Student: One residue catches my eye on this target, the MDMPI C-terminal domain-containing protein from Streptomyces: a phenylalanine on a helix, its greasy ring right beside an aspartate. A small helical binder has been modelled against that patch. Here are the two chains.
Target sequence: MHRYDAEAARGGTPSPIAPDFAVDGIDELLRGFHARSRSRLRSEEPRVLRVRAVDAGPDAVWTVRLSAEPPVTVRTAEGPAEAELSGPADRLYLALWNRTEVPRVTGDASLAALWRERAGI
Starting binder: HDDDDDDDDDDDAAVIAEARRGLAYLRRIAKRLLAATDAGKKQDIMREFRRVRRKIYLALAAGDDDDDEVQGLLDYLAKFRQEVFERLRHSQ

Predicted complex (target, then binder):
Amino acid sequence: MHRYDAEAARGGTPSPIAPDFAVDGIDELLRGFHARSRSRLRSEEPRVLRVRAVDAGPDAVWTVRLSAEPPVTVRTAEGPAEAELSGPADRLYLALWNRTEVPRVTGDASLAALWRERAGI
Amino acid sequence: HDDDDDDDDDDDAAVIAEARRGLAYLRRIAKRLLAATDAGKKQDIMREFRRVRRKIYLALAAGDDDDDEVQGLLDYLAKFRQEVFERLRHSQ
């Protein structure tokens, strides 16, 4: 019995979006867009938020330092972080745009709420 | 010592005009990307989109932080990438 008849009828499945397209979007949003003086991401006390795309390799990690100044983000997994937003790169990118829920939040959930409140465009 | 940065208003106008022409081109690339069905061709067009968009972004990001039109175009570029990405996900 041919169990792939439905697959054959569709002529193959389109490839998913390459993770690097989403990673580019995350990197630019964190290290470019929100590094501007116009970004509303501020914290009176210093806070550290980590962002991790779990399917895009070990370099797909960002550490966001929030303060009273414009955020500074570096690509590193080193050091402490008070919260982490993580998930597959494609879902994480949309979540950072507040289009969907964050796939996984660990640590201090108030930092995820801060992002949702202040990172809108 | 002279300040090489005088005449910033003229420089911003040229950057904005070039960025708007680049954006028109980028929108045409996005149409080709969303219409492509061959996986290899789609990947090639996606690389073209990323390269062209990055060039426009870097030119604008070097512009005056106080120029509302420069900052508005940076906002647009960020939103446009997200919109194209979301449409690509829906077309799989």

Tutor: That phenylalanine is the target's F21. Near it are the acids D20, D24 and E28, the loop residues P16, I17 and A18, and a second helix carrying D90, R91, Y93, L94 and W97. Arginines R36, R38 and R99 add positive charge. In the starting binder, M46, F49 and R50 on helix 2 and F85 on helix 3 all touch F21. Bear in mind that the structures are computed, and so is every "better" or "worse": each reflects how a structure prediction model rates that variant's interface, not a measurement. Whether any of these designs really binds is unknown.

Student: Let's start on helix 2. Is the M46→F plus R50→S variant likely to gain or lose affinity for the target?

Tutor: Likely to lose affinity, by the prediction. M46 rests on the target's F21, and F46 reaches I17 and D20 as well. R50, though, forms salt bridges with D20 and D24 and lies against F21, while S50 only grazes D24. Serine is probably too short to replace those contacts, but with two changes made together, neither can be blamed alone. The starting design stays the current lead.

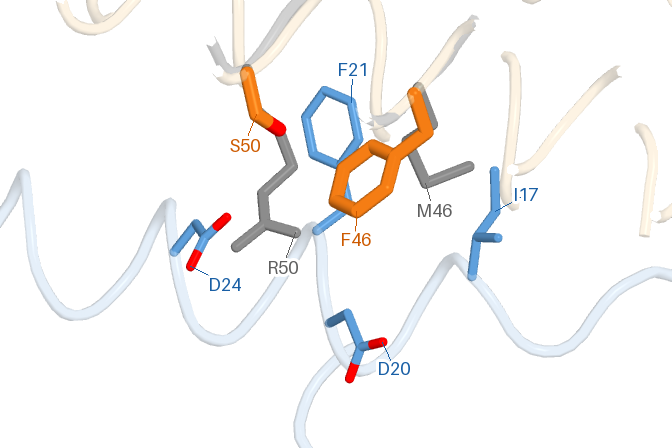
M46→F plus R50→S, with the old side chains gray, the new ones orange, and the target's I17, D20, F21 and D24 blue. Only one of the repeated predictions is pictured each time, with dashes for its possible hydrogen bonds; the text follows the consensus of the predictions, so the two can differ.

Student: Does changing M46→Q on its own make this a weaker binder?

Tutor: Not weaker; it's predicted to be far stronger. M46 offers only greasy contact with the target's F21. Q46 keeps that contact, and its side chain also hydrogen-bonds to the backbone of P16 and A18. A polar side chain that can satisfy exposed backbone while still covering F21 probably suits this spot better than a purely greasy one. Q46 is carried forward in the new current lead.

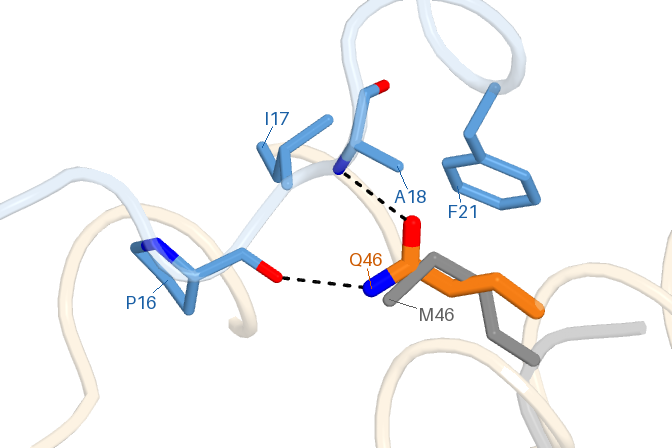
M46→Q beside the target's P16, I17, A18 and F21.

Student: What's E83→D likely to do to binding?

Tutor: Likely nothing. Position 83 is on the binder's helix 3, and neither E83 nor D83 makes a steady contact with the target. The change also keeps the negative charge, so a flat prediction is no surprise. The current lead keeps E83.

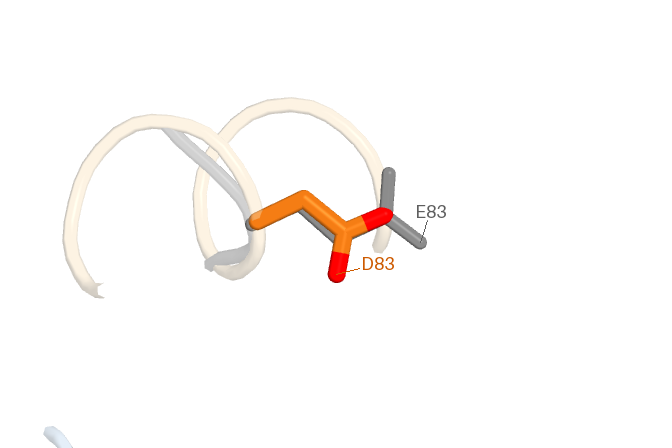
E83→D, where no target residue is close enough to be drawn.

Student: I'm deciding whether to order the L74→R plus S91→Y variant. Does it bind better or worse than the current lead?

Tutor: Much worse, according to the model. L74, on helix 3, lies against the target's R36. R74 still touches R36 but sets one positive charge near another, and the backbone hydrogen bond from the binder's Q71 to R36 disappears. S91, near the binder's end, just brushes P16, and Y91 has no steady contact. Repulsion at R36 is a plausible cause, though the pairing leaves it unproven. The lead is unchanged.

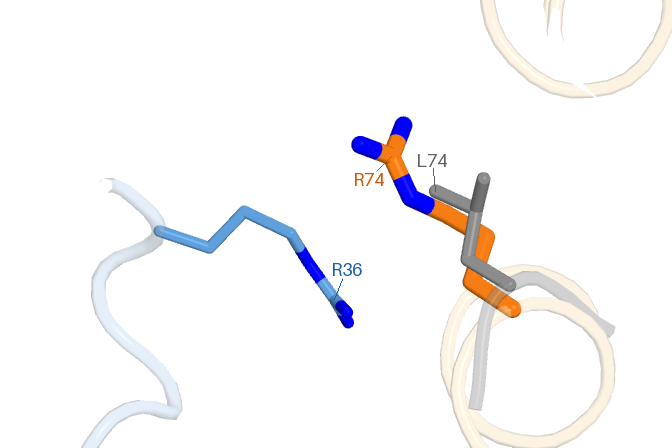
L74→R beside the target's R36.

Student: If L74→I plus H90→L were made, would you call the result a stronger or weaker binder?

Tutor: Neither; it's predicted to be comparable. I74 still packs against the target's R36, and isoleucine is about as large and greasy as leucine. Position 90 has no steady contact before or after. The backbone hydrogen bond from the binder's Q82 to Y93 does vanish, apparently at little cost. L74 and H90 stay.

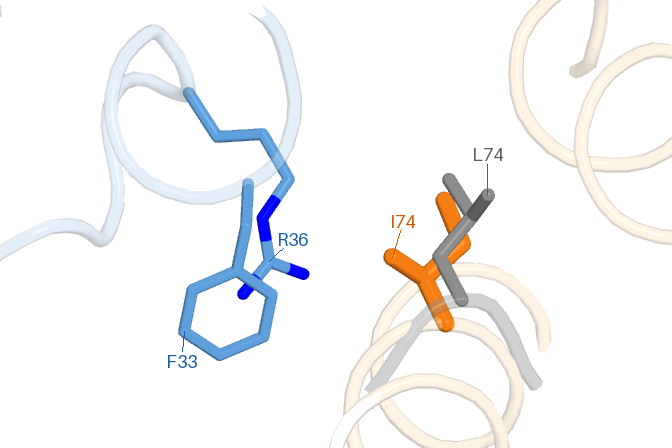
L74→I beside the target's F33 and R36.

Student: Back to helix 2. Is the R50→K variant likely to gain or lose affinity?

Tutor: Likely neither; predicted affinity holds. R50 bridges the target's D20 and D24, while K50 keeps only the D20 bridge. It still lies against F21 and D24, though. Lysine retains the length and positive charge, which is probably enough beside these acids. The current lead keeps R50.

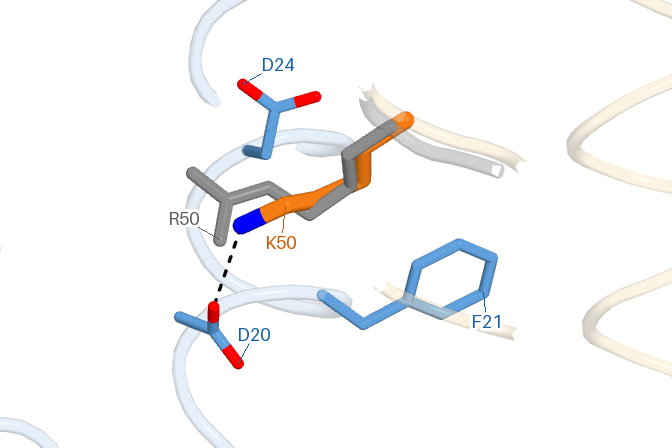
R50→K beside the target's D20, F21 and D24.

Student: Does R54→M, a little further along that helix, make it a weaker binder?

Tutor: Yes, far weaker in the prediction, and the contacts don't tell us why. Neither R54 nor M54 steadily touches the target. The one contact lost is between the binder's L88 and the target's P16, which seems too little to account for so large a drop. R54 stays.

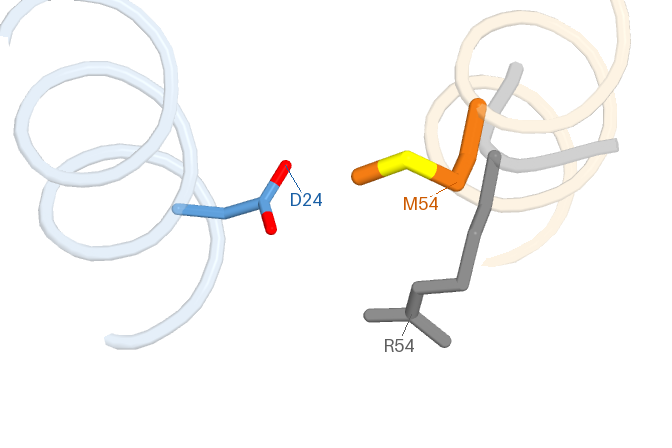
R54→M near the target's D24.

Student: What's Q71→W plus F85→L likely to do to binding?

Tutor: Likely diminish it, by a large margin. Q71 hydrogen-bonds to the target's R36. W71 swaps that for packing on F33, R36 and R38, and the neighbouring D75 loses its salt bridges to both arginines. L85 touches the same target residues as F85, including F21, Y93 and L94, but it is smaller and has no aromatic ring. Either change could be costly, and this variant can't separate them. Neither is kept.

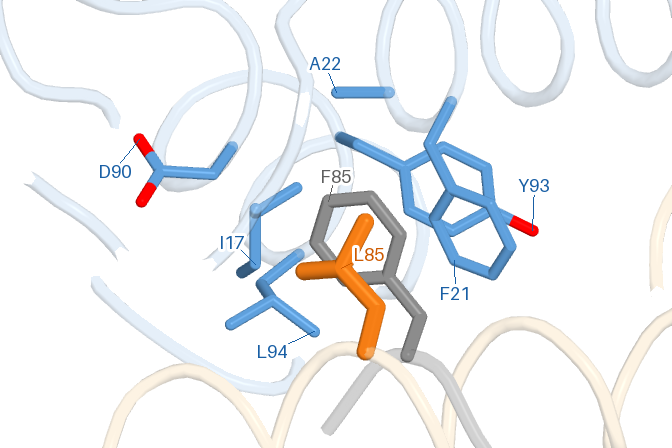
F85→L beside the target's I17, F21, A22, D90, Y93 and L94.

Student: I might order the S91→D variant. Better or worse than the current lead?

Tutor: About the same, the model expects. S91 barely meets the target's P16, and D91 makes no steady contact. Q82 again loses its backbone hydrogen bond to Y93 without a visible penalty. At such a peripheral position, there is probably little to win or lose with this change. S91 remains.

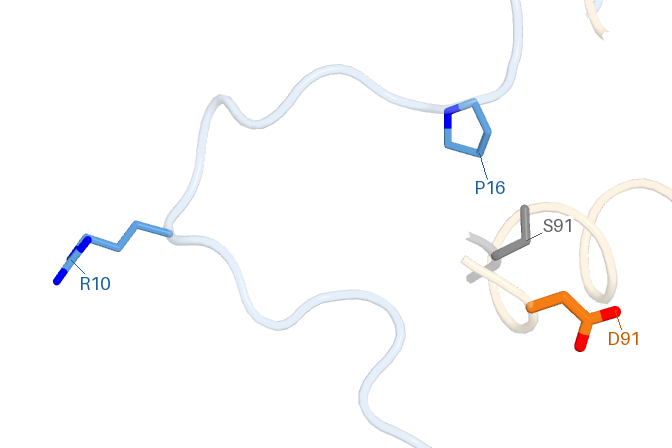
S91→D near the target's R10 and P16.

Student: If L74→V plus E86→L were made, is the result stronger or weaker?

Tutor: Weaker, by prediction. V74 still touches the target's R36. E86 packs on L94 and forms a salt bridge with R99, and L86 keeps only the packing. Q71's backbone hydrogen bond to R36 is lost too. Giving up a charge partner for R99 may contribute, but so may the smaller valine, and the pair doesn't settle it. The current lead still has L74 and E86.

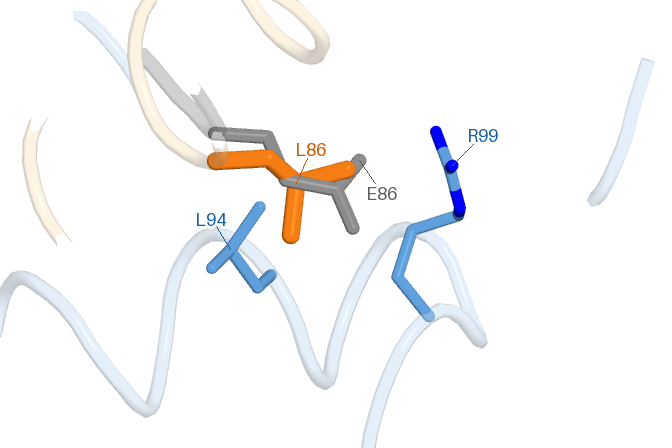
E86→L beside the target's L94 and R99.

Student: Is the Q82→S plus R89→Y variant likely to gain or lose affinity?

Tutor: Likely to gain affinity. Both positions are on helix 3. R89 packs on the target's I17 and has a salt bridge to D90, but sits close to R91, a like charge. Y89 gives up the salt bridge and packs across I17, D90, R91 and L94. S82 keeps the backbone hydrogen bond to Y93 and the packing on Y93 and W97, and adds a hydrogen bond to R99. An uncharged aromatic may suit this mixed surface better than arginine, but the credit belongs to the pair for now. Both changes join Q46 in the new current lead.

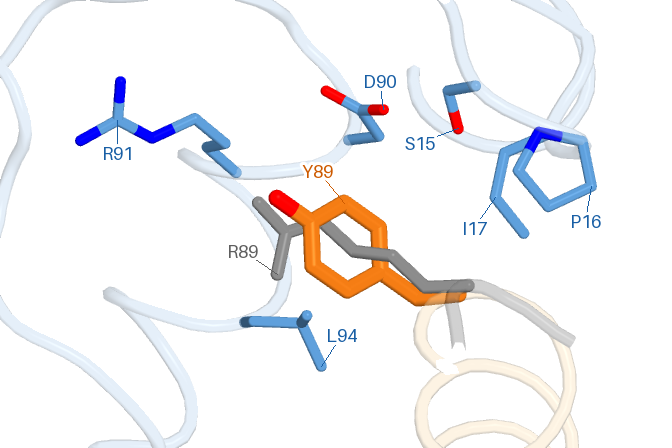
R89→Y beside the target's S15, P16, I17, D90, R91 and L94.

Student: Does R47→Q plus L74→I make this a weaker binder?

Tutor: Not weaker, just equivalent in the prediction. R47 has no steady contact, whereas Q47 hydrogen-bonds to the target's D20. I74 packs on F33 as well as R36. These extra contacts bring no predicted gain, and nothing in the modelled interface shows why. R47 and L74 stay.

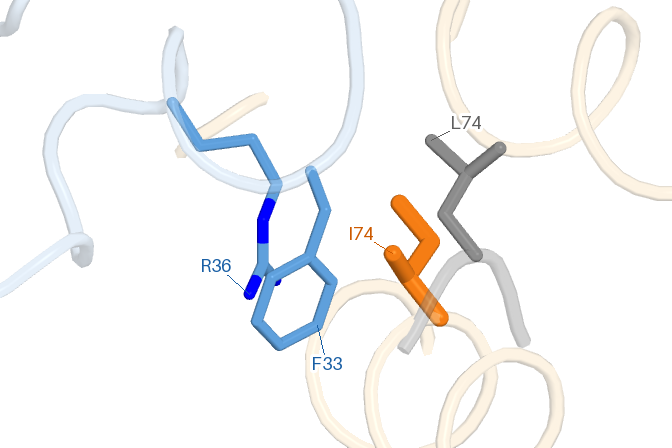
L74→I beside the target's F33 and R36.

Student: What's K42→M plus E86→L likely to do?

Tutor: Likely nothing. K42 hardly meets the target's P16, while M42 packs on it. L86 keeps its contact with L94 but gives up the salt bridge to R99, as it did alongside L74→V. This time the prediction holds steady, so that bridge may be helpful rather than essential, or M42 may be compensating. K42 and E86 are kept.

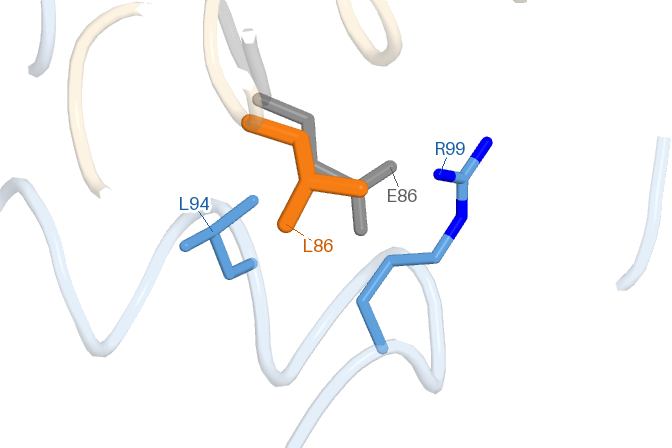
E86→L beside the target's L94 and R99.

Student: I'm considering ordering Y57→N. Better or worse than the current lead?

Tutor: Neither; it's predicted to be about the same. Y57, on helix 2, only skims the target's G32, and N57 has no steady contact. Nearby, the binder's R54 picks up a salt bridge with D24 while R50 loses its packing on F21. A side chain doing so little is probably easy to replace. Y57 remains.

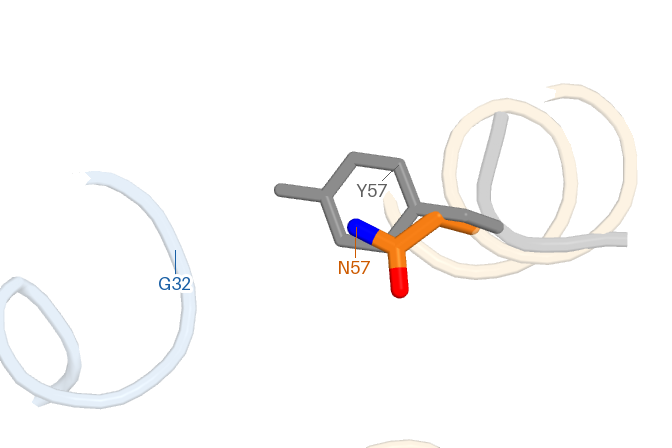
Y57→N near the target's G32.

Student: If Y89→D were made, stronger or weaker?

Tutor: Weaker, the model predicts. Y89 covers the target's I17, D90, R91 and L94. D89 gains a salt bridge with R91 and still touches L94, but loses the packing on I17 and D90. The small, charged side chain probably can't replace the tyrosine's broad contact. This is a single change, so it isolates the value of tyrosine over aspartate here. Y89 stays.

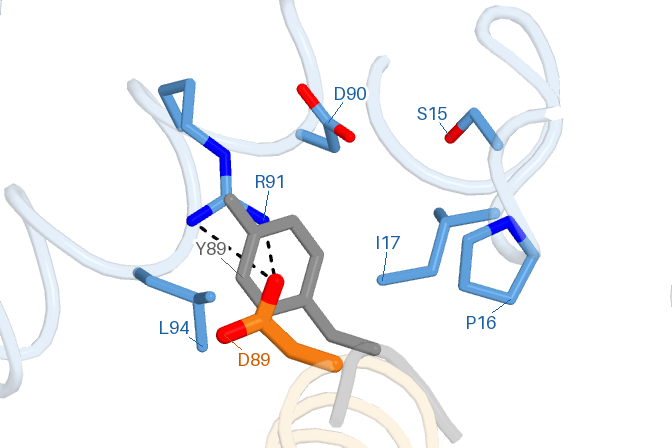
Y89→D beside the target's S15, P16, I17, D90, R91 and L94.

Student: Is K42→M plus K79→Q likely to gain or lose affinity?

Tutor: Likely neither. M42 again packs on the target's P16. K79, on helix 3, lies against W97, and Q79 does the same while also reaching I121. On the other side, Y89 loses its contact with I17. These small shifts may simply offset each other. Both lysines are retained.

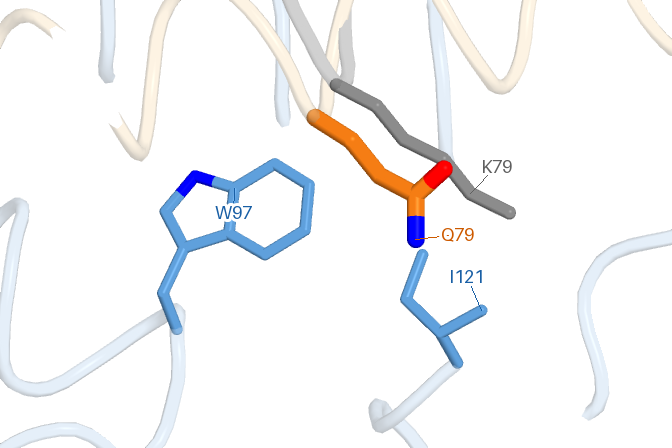
K79→Q beside the target's W97 and I121.

Student: Does D75→W plus S82→M make it a weaker binder?

Tutor: Yes, a weaker one by prediction. D75 forms salt bridges with the target's R36 and R38, and W75 trades them for packing on F33 and I121. M82 keeps the backbone hydrogen bond to Y93 but loses S82's hydrogen bond to R99. Both changes replace polar partners of arginines with greasy side chains, a likely handicap, though their shares can't be separated. D75 and S82 stay.

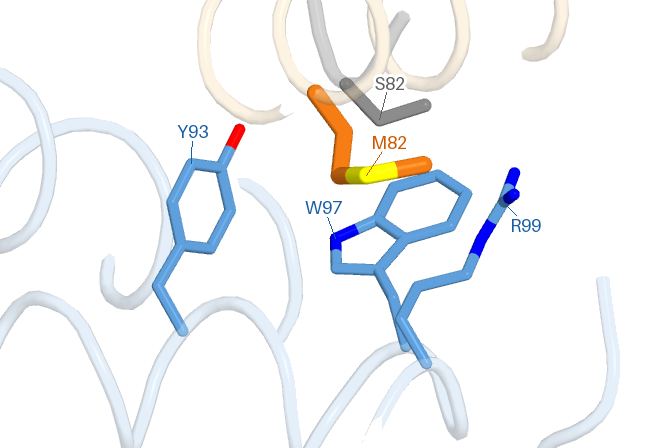
S82→M beside the target's Y93, W97 and R99.

Student: What's R50→Q plus R53→M likely to do to binding?

Tutor: Likely nothing, which is instructive. R50's salt bridges to the target's D20 and D24 go, but Q50 hydrogen-bonds to the backbone of F21 and still packs on F21 and D24. R53 loses its bridge to E28, and M53 has no steady contact. Glutamine's polar reach may stand in for the lost charge at 50. The current lead keeps both arginines.

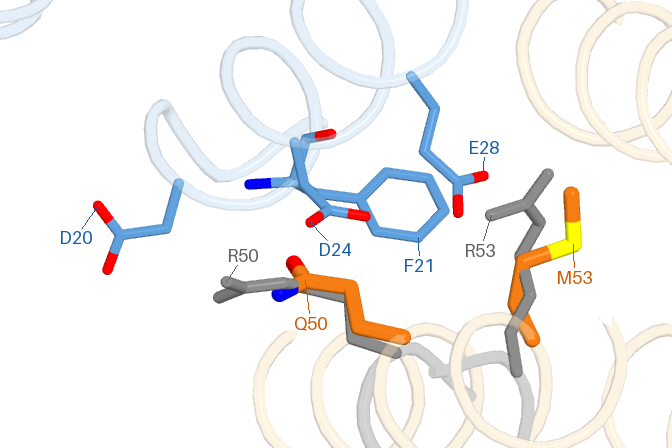
R50→Q plus R53→M beside the target's D20, F21, D24 and E28.

Student: And the Q43→R variant: better or worse than the current lead?

Tutor: About the same, as modelled. Q43 has no steady contact, and R43 only brushes the target's A18. A longer, charged side chain probably gains little without a firm partner. Q43 stays.

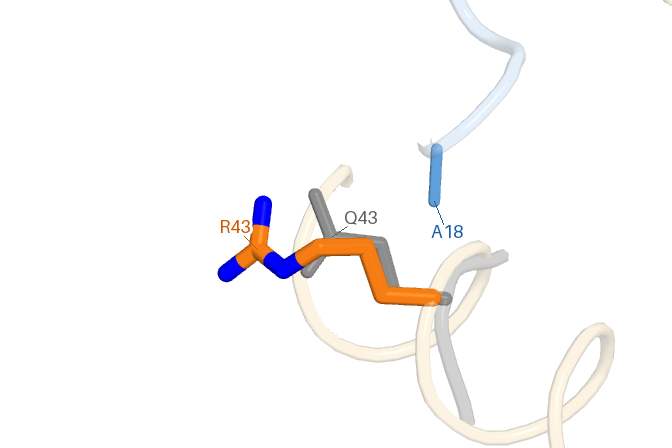
Q43→R near the target's A18.

Student: So where does the design end up?

Tutor: The overall best is the starting binder with M46→Q, Q82→S and R89→Y, predicted to be far better than the start.
Final binder: HDDDDDDDDDDDAAVIAEARRGLAYLRRIAKRLLAATDAGKKQDIQREFRRVRRKIYLALAAGDDDDDEVQGLLDYLAKFRSEVFERLYHSQ

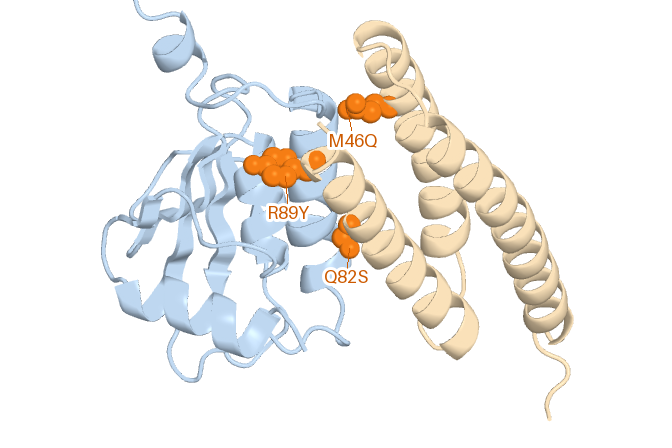
The whole final complex, with the target pale blue, the binder pale orange, and the side chains that differ from the start shown as orange spheres.

Student: What does this target want from a binder, then?

Tutor: Around F21, the predictions favor a polar side chain at 46 that can bond to the loop backbone while covering the ring; glutamine there is the clearest gain. At 50 they favor length and polarity: lysine matches arginine, and glutamine holds up when paired with R53→M. Serine fared badly, but only alongside M46→F.

On helix 3, they favor tyrosine over aspartate at 89. Its edge over arginine is less certain, because it arrived with Q82→S. Keep the aromatic F85 in the middle; leucine was tried only with Q71→W, and that pair did very poorly.

Facing the target's arginines, keep Q71 and the acid D75, and a small polar residue at 82. At 74, leucine or isoleucine works, while a positive charge is best avoided. The warnings at 71, 74, 75 and 82 all come from paired changes, so hold them loosely. E86 is a sensible partner for R99, but losing it gave mixed results.

Leave R54 alone, even though its importance is unexplained. Positions 43, 57 and 83 look tolerant of the single changes tried, so effort is better spent where side chains meet the target firmly.